# Mutating a minibinder against a DUF2170 domain-containing protein

The target was a DUF2170 domain-containing protein from Gammaproteobacteria.

Target sequence: MNTQDLAIRFSELNGYQGYDFDCQLIPGDTDVLQIVVSDFEELPVYISTTETQILCISYLWSEDEVEQAKRAEMMELMLEINIPMPLSAFSKIGDKYVIFGALMADSSFEDIVHEVITLAENSVEAISAMTDFLK

Starting binder: NKEEEVAQEYRQTRRKITREYISNVRKKFKERRENGDDDEDVIRFIFRQYRVYRRERSRALKRYEEQLEKLQ

Here is the predicted structure of the unmutated complex.
């Protein structure tokens, strides 16, 4: 299922288990789908696909927002939380800290919806849980 | 409205269940560092906690669906 197909499917979705979605396709060399999940409007989820993988990413904070004296402790905690955190992992893209999840390209739409909800929830929880590490 | 209130309560409950699960696993990691538990025992504990988390999530969803049905 490619990004255009996902955009159609999410746009046709009329709520899911108490969550609402607002989606926007961002065209480019590789299309990106932006999804805003209800209650998590400040933390959009970005989806991109390849032939083999669906990648879901939410941006958390930048390196310049991190209290540098606590950076190593923050990163160690991220690695630890990666084990229990459902369907998601902390990572970095350049100077940005992110939460991401990867699915097989042939994953069901229902599985993709659950990944998006879970990622949005984890992103909000991460910001709340990690405030002591930020400026 | 009442439907949104029920949905918000469900979403908050879902987050609380996830918080408890992560907290329990992190507590086990701390105990392993202190006590030297076997890797296999830590892995089995994680899977047990994951099953509890899944059950609690299912119960929360069912409660949400029942509450939504009462609003009809």
């Amino acid at each position: 299922m490619n990004t255009q197909d996902l955009a159609i499917r999410f746009s046709e979705l009329n709520g899911y288990q108490g969550y609402d979605f607002d989606c926007q396709l961002i065209p480019g060399d590789t299309d990106v789908l932006q999804i805003v999940v209800s209650d998590f409007e400040e933390l959009p989820v970005y989806i991109s696909t390849t032939e083999t993988q669906i990648l879901c990413i939410s941006y958390l904070w930048s390196e310049d927002e991190v209290e540098q004296a606590k950076r190593a402790e923050m990163m160690e905690l991220m690695l630890e939380i990666n084990i229990p955190m459902p369907l998601s992992a902390f990572s970095k893209i350049g100077d940005k800290y992110v939460i991401f999840g990867a699915l097989m390209a042939d994953s069901s739409f229902e599985d993709i919806v659950h990944e998006v909800i879970t990622l949005a929830e984890n992103s909000v929880e991460a910001i709340s849980a990690m405030t002591d590490f930020l400026k | 409205n009442k439907e949104e209130e029920v949905a918000q309560e469900y979403r908050q409950t879902r987050r609380k269940i996830t918080r408890e699960y992560i907290s329990n696993v992190r507590k086990k990691f701390k105990e392993r560092r202190e006590n030297g538990d076997d890797d296999e025992d830590v892995i089995r504990f994680i899977f047990r906690q994951y099953r509890v988390y899944r059950r609690e999530r299912s119960r929360a969803l069912k409660r949400y669906e029942e509450q939504l049905e009462k609003l009809q």

Every structure and binding outcome here was a computational prediction, and none was measured.

## Y10W+R15L+Y53F

Y10W+R15L+Y53F was predicted to leave the complex about as stable as before, so the starting binder remained the parent. The new Trp10 hydrogen-bonded to the backbone of target Gln17, while Leu15 still lay against target Phe40 but lacked arginine's salt bridge to Glu125. Gain and loss may have cancelled. Phe53, like the tyrosine, touched target Pro86.

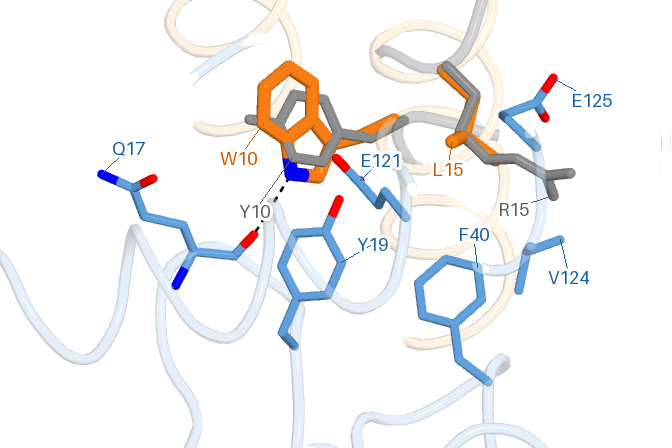
R15L and Y10W, with old side chains gray, new ones orange, and target residues including Gln17, Phe40 and Glu125 blue. In every panel, a dashed line is a polar contact in that particular model; only those that persist from model to model count as bonds in the text.

## K16R+I22W

Predicted stability hardly moved with K16R+I22W, and the parent stayed. Binder Ile22 had touched target Pro84 and Met85; tryptophan spread across Ile81, Met85, Phe90 and the helix from Asn122 to Ala129, hydrogen-bonding to Asn122. Binder position 16 stayed off the interface. The contacts did not explain why this broader footprint brought no gain.

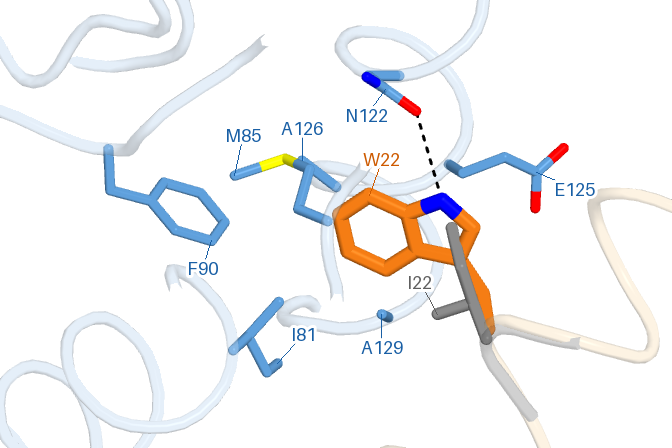
I22W among target Met85, Phe90 and Asn122, with the old binder overlaid on the new pose.

## R19Q+R26Q+Y64A

R19Q+R26Q+Y64A was predicted to destabilize the complex severely. No reliable binding arrangement emerged. In the parent, Arg19 had paired with target Glu125, and Tyr64 had held the target's Gln17–Gly18 loop through packing and a backbone hydrogen bond. Either loss could have mattered.

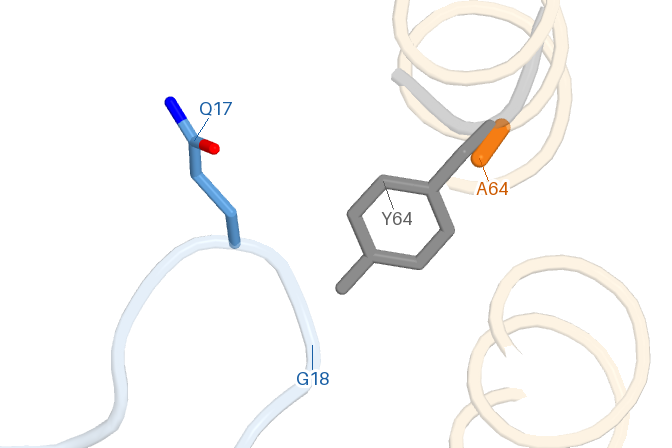
Y64A beside target Gln17 and Gly18, overlaid on the parent's pose.

## R11Q+R15D+F29K

A large destabilization was predicted for R11Q+R15D+F29K, and the binder could not be placed with confidence. Its Arg11 and Arg15 had formed salt bridges with target Asp39 and Glu125, and its Phe29 had rested against target Glu80 and Ile83. Aspartate at 15 would plausibly be repelled by those acidic surroundings.

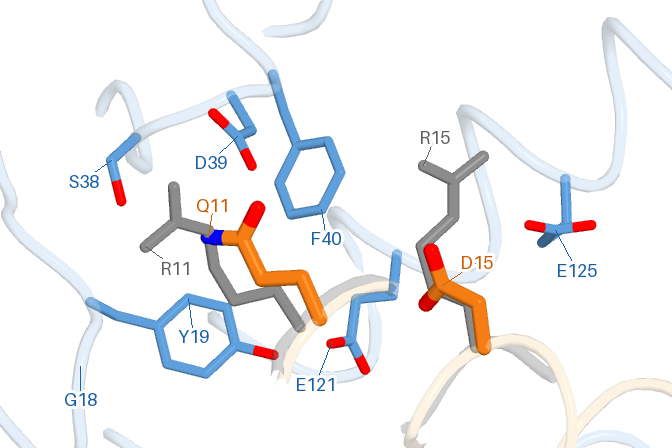
R11Q and R15D near target Asp39, Glu121 and Glu125, overlaid on the parent's pose.

## I22W+R26V+R32Q

I22W+R26V+R32Q was predicted to stabilize the complex and became the parent. Binder Trp22 again filled the site around target Met85, Phe90 and Asn122. The pose shifted: Val26 settled on target Ile81, which arginine had only grazed, and binder Phe29 reached target Leu77 and Ile81. Gln32 merely brushed target Glu80. Since I22W had brought no gain alongside K16R, replacing these arginines may have let the helix seat better around the tryptophan.

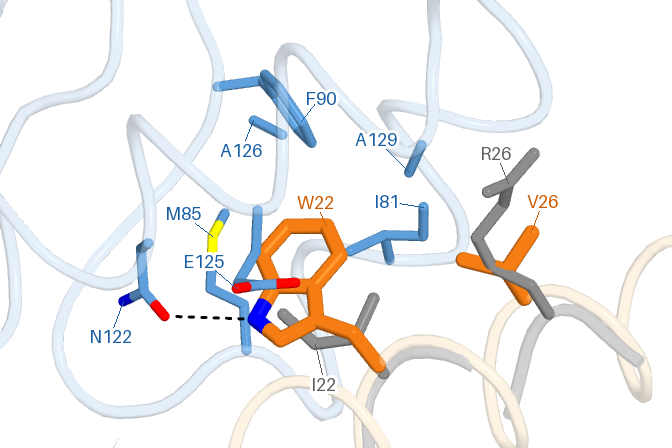
I22W and R26V with target Ile81, Met85 and Phe90, the old binder overlaid on the new pose.

## R14K+W22I

With R14K+W22I, the complex was predicted to be far less stable. Lys14 preserved the salt bridge to target Glu121, but Ile22 reached only target Glu125, giving up the indole's hydrophobic packing and its hydrogen bond to Asn122. The emptied site seemed the likelier cause.

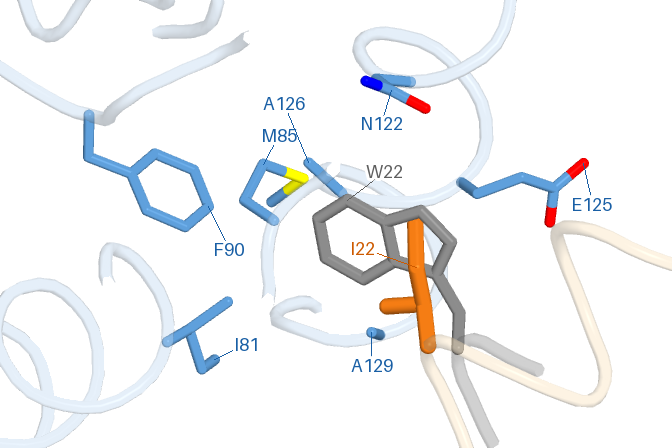
W22I among target Met85, Phe90, Asn122 and Glu125.

## R14W+Y53D

R14W+Y53D was predicted to destabilize the complex greatly, leaving no dependable pose. It removed the charge that had paired with target Glu121 and replaced the ring covering target Pro86 with a carboxylate, generally a poor partner for proline's nonpolar surface.

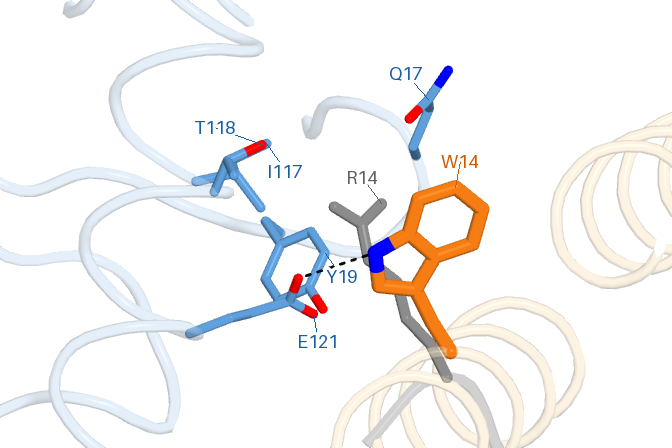
R14W near target Tyr19 and Glu121, overlaid on the parent's pose.

## R11M+R14Q+V26Y

Predicted stability fell steeply with R11M+R14Q+V26Y. Met11 still lay against target Tyr19 and Asp39, but could supply neither arginine's salt bridge nor its hydrogen bond to the Gly18 backbone. Binder Tyr64 lost its bond to that backbone too, suggesting a loosened hold on the loop. Gln14 gave up target Glu121, and Tyr26 met target Leu77 instead of Ile81.

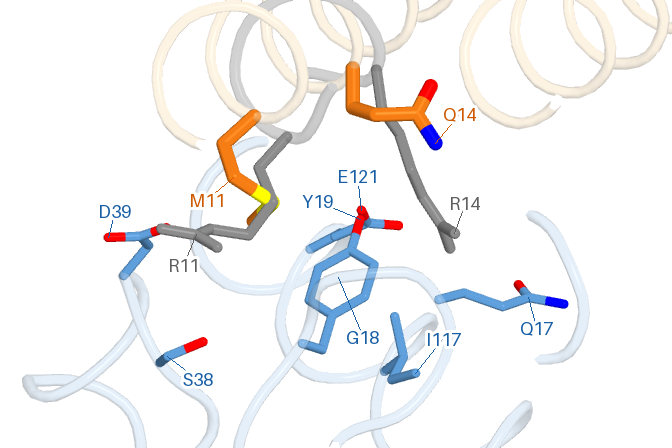
R11M and R14Q with target Gly18, Tyr19, Asp39 and Glu121.

## Y21K+F29K

Y21K+F29K was expected to destabilize the complex sharply. Binder Phe29 had covered target Leu77, Glu80, Ile81 and Pro84, whereas lysine touched only Glu80. Lys21 kept the hydrogen bond to the backbone of target Pro84 but moved its packing to Pro86. This largely nonpolar patch apparently preferred rings to charged chains.

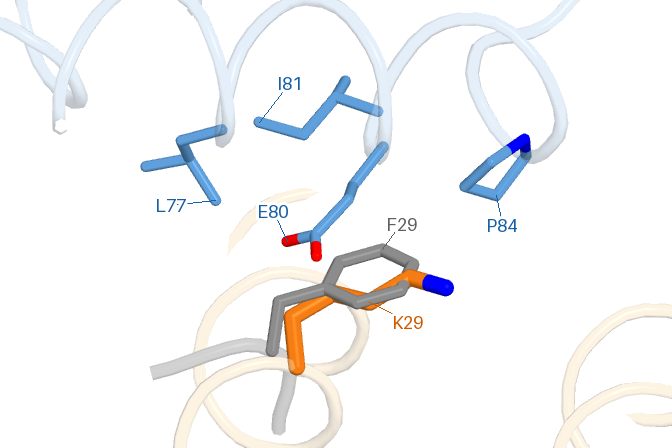
F29K against target Leu77, Glu80, Ile81 and Pro84.

## R14Y+R33Q+R57E

For R14Y+R33Q+R57E, the prediction was a much less stable complex. Tyr14 retained packing without the salt bridge to target Glu121, and Gln33 traded bridges to target Glu73 and Glu80 for a hydrogen bond to Glu80. With Glu57 added, the binder became considerably more negative, probably a poor match for this acidic face.

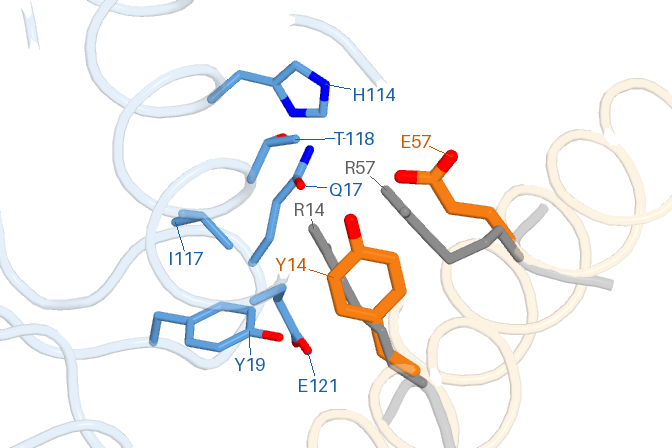
R14Y and R57E near target Tyr19, His114 and Glu121.

## W22I+Y50H

W22I+Y50H was predicted to destabilize the complex heavily. Ile22 only skimmed the site that tryptophan had filled, while His50 lost just a glancing contact with target Pro86. Together with the earlier reversion, this pointed to Trp22 as an anchor of the parent, though neither design changed it alone.

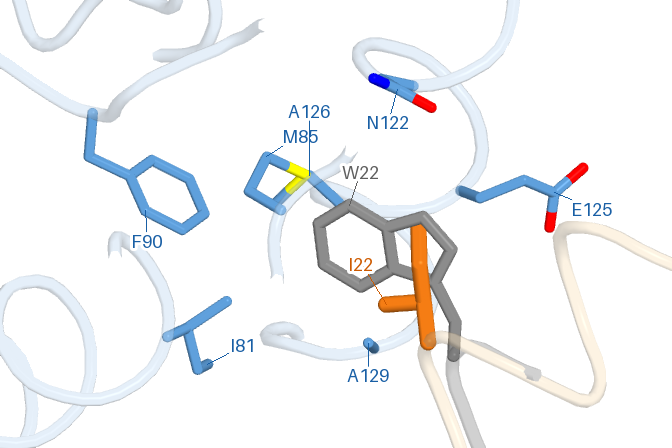
W22I with target Met85, Asn122, Glu125 and Ala129.

## R19E+R33K+Y64W

R19E+R33K+Y64W was predicted to destabilize the complex, though less drastically. Glu19 put an acid against target Glu125, where arginine had made a salt bridge. Lys33 still paired with target Glu80 but not Glu73, and Trp64 lay on the target loop without tyrosine's hydrogen bond to Gly18. Packing alone seemed unable to replace these polar interactions.

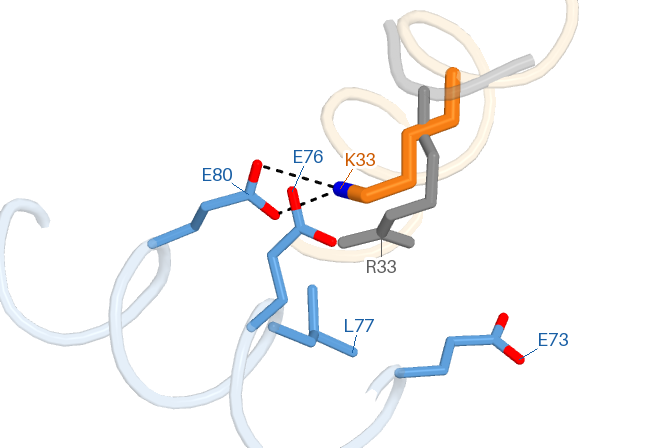
R33K among target Glu73, Glu76, Leu77 and Glu80.

## T18V+N24K+I43L

A more stable complex was predicted for T18V+N24K+I43L, which became the parent. Val18 rested against target Glu121, which the similarly shaped but polar threonine had scarcely reached. Binder positions 24 and 43 made no lasting target contact, and Val26 lost its contact with target Ile81, so the interface explained little of the gain.

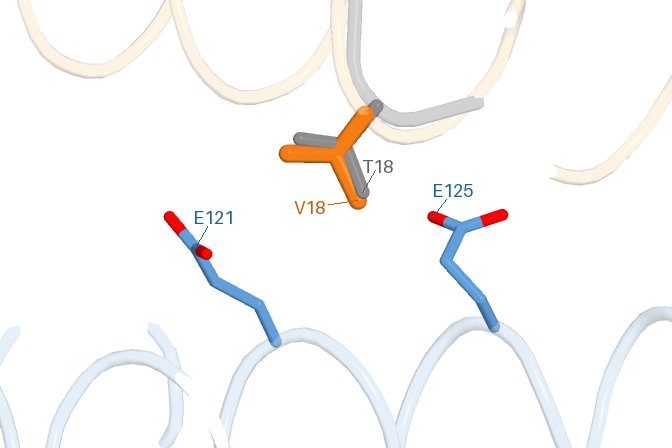
T18V beside target Glu121 and Glu125.

## R14E+R33L

R14E+R33L was predicted to destabilize the complex strongly. Glu14 faced target Glu121 with a like charge, and Leu33 touched target Glu76 but could not replace the salt bridge to Glu80. Repulsion and lost attraction probably added up.

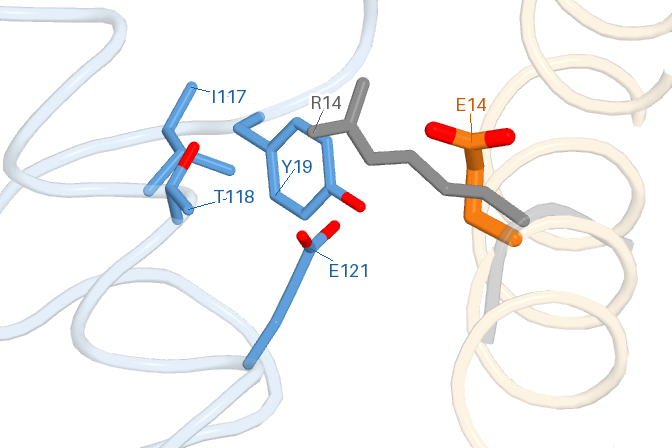
R14E near target Tyr19 and Glu121.

## R14N+F47N

R14N+F47N was predicted to stabilize the complex and was carried forward as the parent. Asn14 surrendered the salt bridge to target Glu121 and hydrogen-bonded to Tyr19 instead. Binder Tyr10, Arg15 and Tyr21 gained packing on target Gln17, Phe40 and Pro86, respectively. Binder Arg57 paired with Glu121 in this design, perhaps making a charge at 14 dispensable. Asn47 lay away from the target, but could have contributed indirectly.

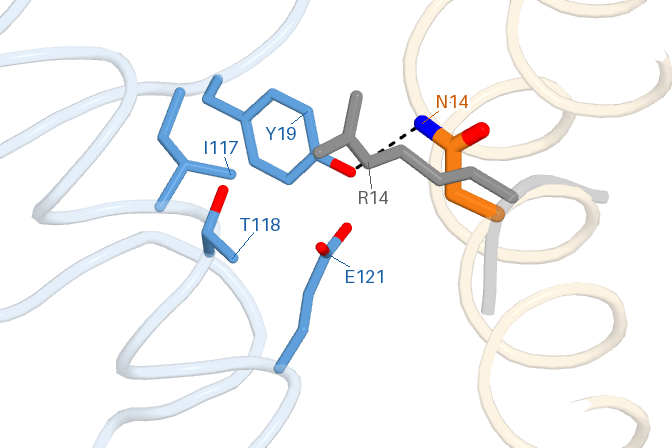
R14N near target Tyr19 and Glu121.

## N14R+S23G+R57M

N14R+S23G+R57M made no appreciable difference to predicted stability, and the parent was kept. Arg14 regained the salt bridge to target Glu121 as Met57 gave it up, while Gly23 stayed out of contact. The glutamate could apparently be served from either binder helix.

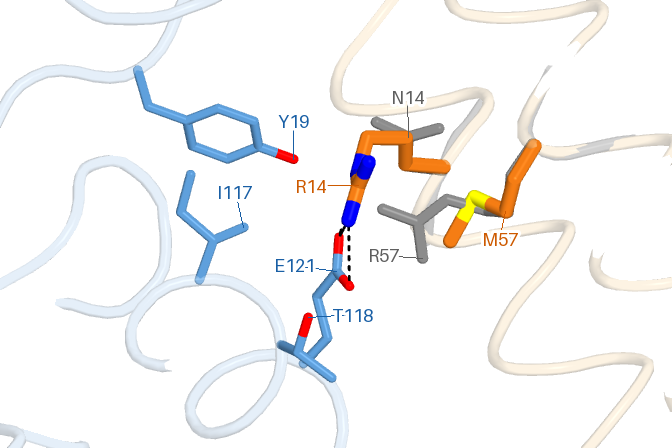
N14R and R57M with target Tyr19 and Glu121.

## R11H+R15I+F29G

Severe destabilization was the prediction for R11H+R15I+F29G. His11 hydrogen-bonded to the target's Gln17–Gly18 backbone and to Asp39, but the salt bridge was gone. Ile15 lost touch with target Phe40, and Gly29 left the target's Ile81 patch largely bare. Glycine may also have weakened the binder's helix.

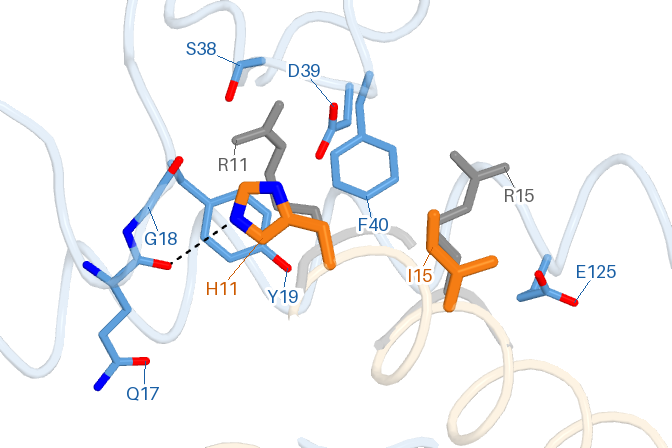
R11H and R15I with target Gly18, Asp39 and Phe40.

## Y10I+F29L+R57K

Y10I+F29L+R57K was predicted neither to stabilize nor to destabilize the complex noticeably, and was not kept. Leu29 still covered target Glu80 and Ile81, and Lys57 maintained the salt bridge to target Glu121. Preserving that chemistry apparently sufficed, even though Ile10 lost tyrosine's packing on target Gln17 and Tyr19.

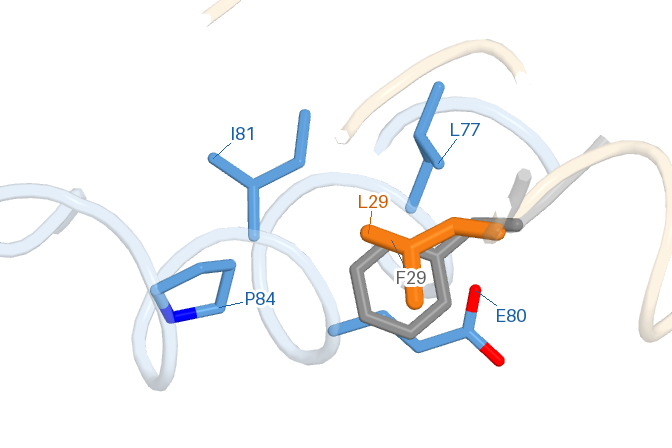
F29L against target Leu77, Glu80, Ile81 and Pro84.

## R14N+T18V+I22W+N24K+R26V+R32Q+I43L+F47N

The best design accumulated these mutations and was predicted to form a far more stable complex than the starting binder, with a confidently modelled interface.

Final binder: NKEEEVAQEYRQTNRKIVREYWSKVVKKFKEQRENGDDDEDVLRFINRQYRVYRRERSRALKRYEEQLEKLQ

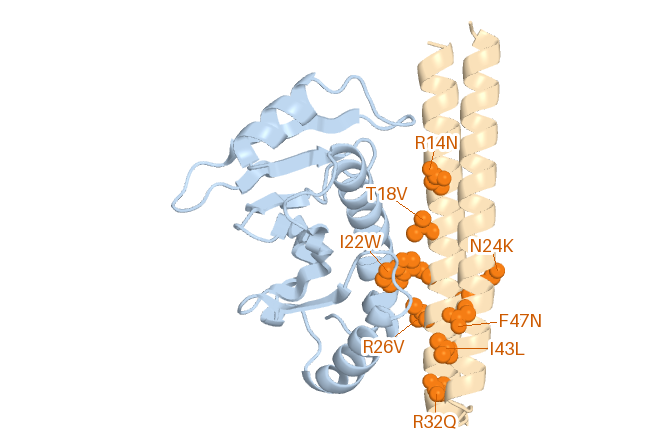
The whole final complex, with the target pale blue, the binder pale orange and side chains that differ from the start as orange spheres.

The predictions favored a hydrophobic core to the interface. Binder position 22 wanted tryptophan, filling the site around target Met85 and Phe90 and hydrogen-bonding to Asn122, although its benefit first appeared alongside R26V+R32Q. Position 29 suited phenylalanine or leucine over target Ile81, with aromatic rings at 21 and 53 against target Pro84 and Pro86.

Around that core, they favored positive charges facing the target's acids: binder Arg11 with Asp39, Arg19 with Glu125, Arg33 with Glu80, and a basic residue at 57 or 14 with Glu121. With Arg57 in that role, a small polar asparagine suited position 14. Binder Arg11 and Tyr64 also secured the backbone of target Gly18.

The designs predicted to fare worst shrank Trp22, put lysine or glycine at 29, replaced Arg11 or Tyr64, stripped several salt bridges, or set acids against this acidic surface. Because the mutations always came in groups, these preferences remained inferences from recurring patterns.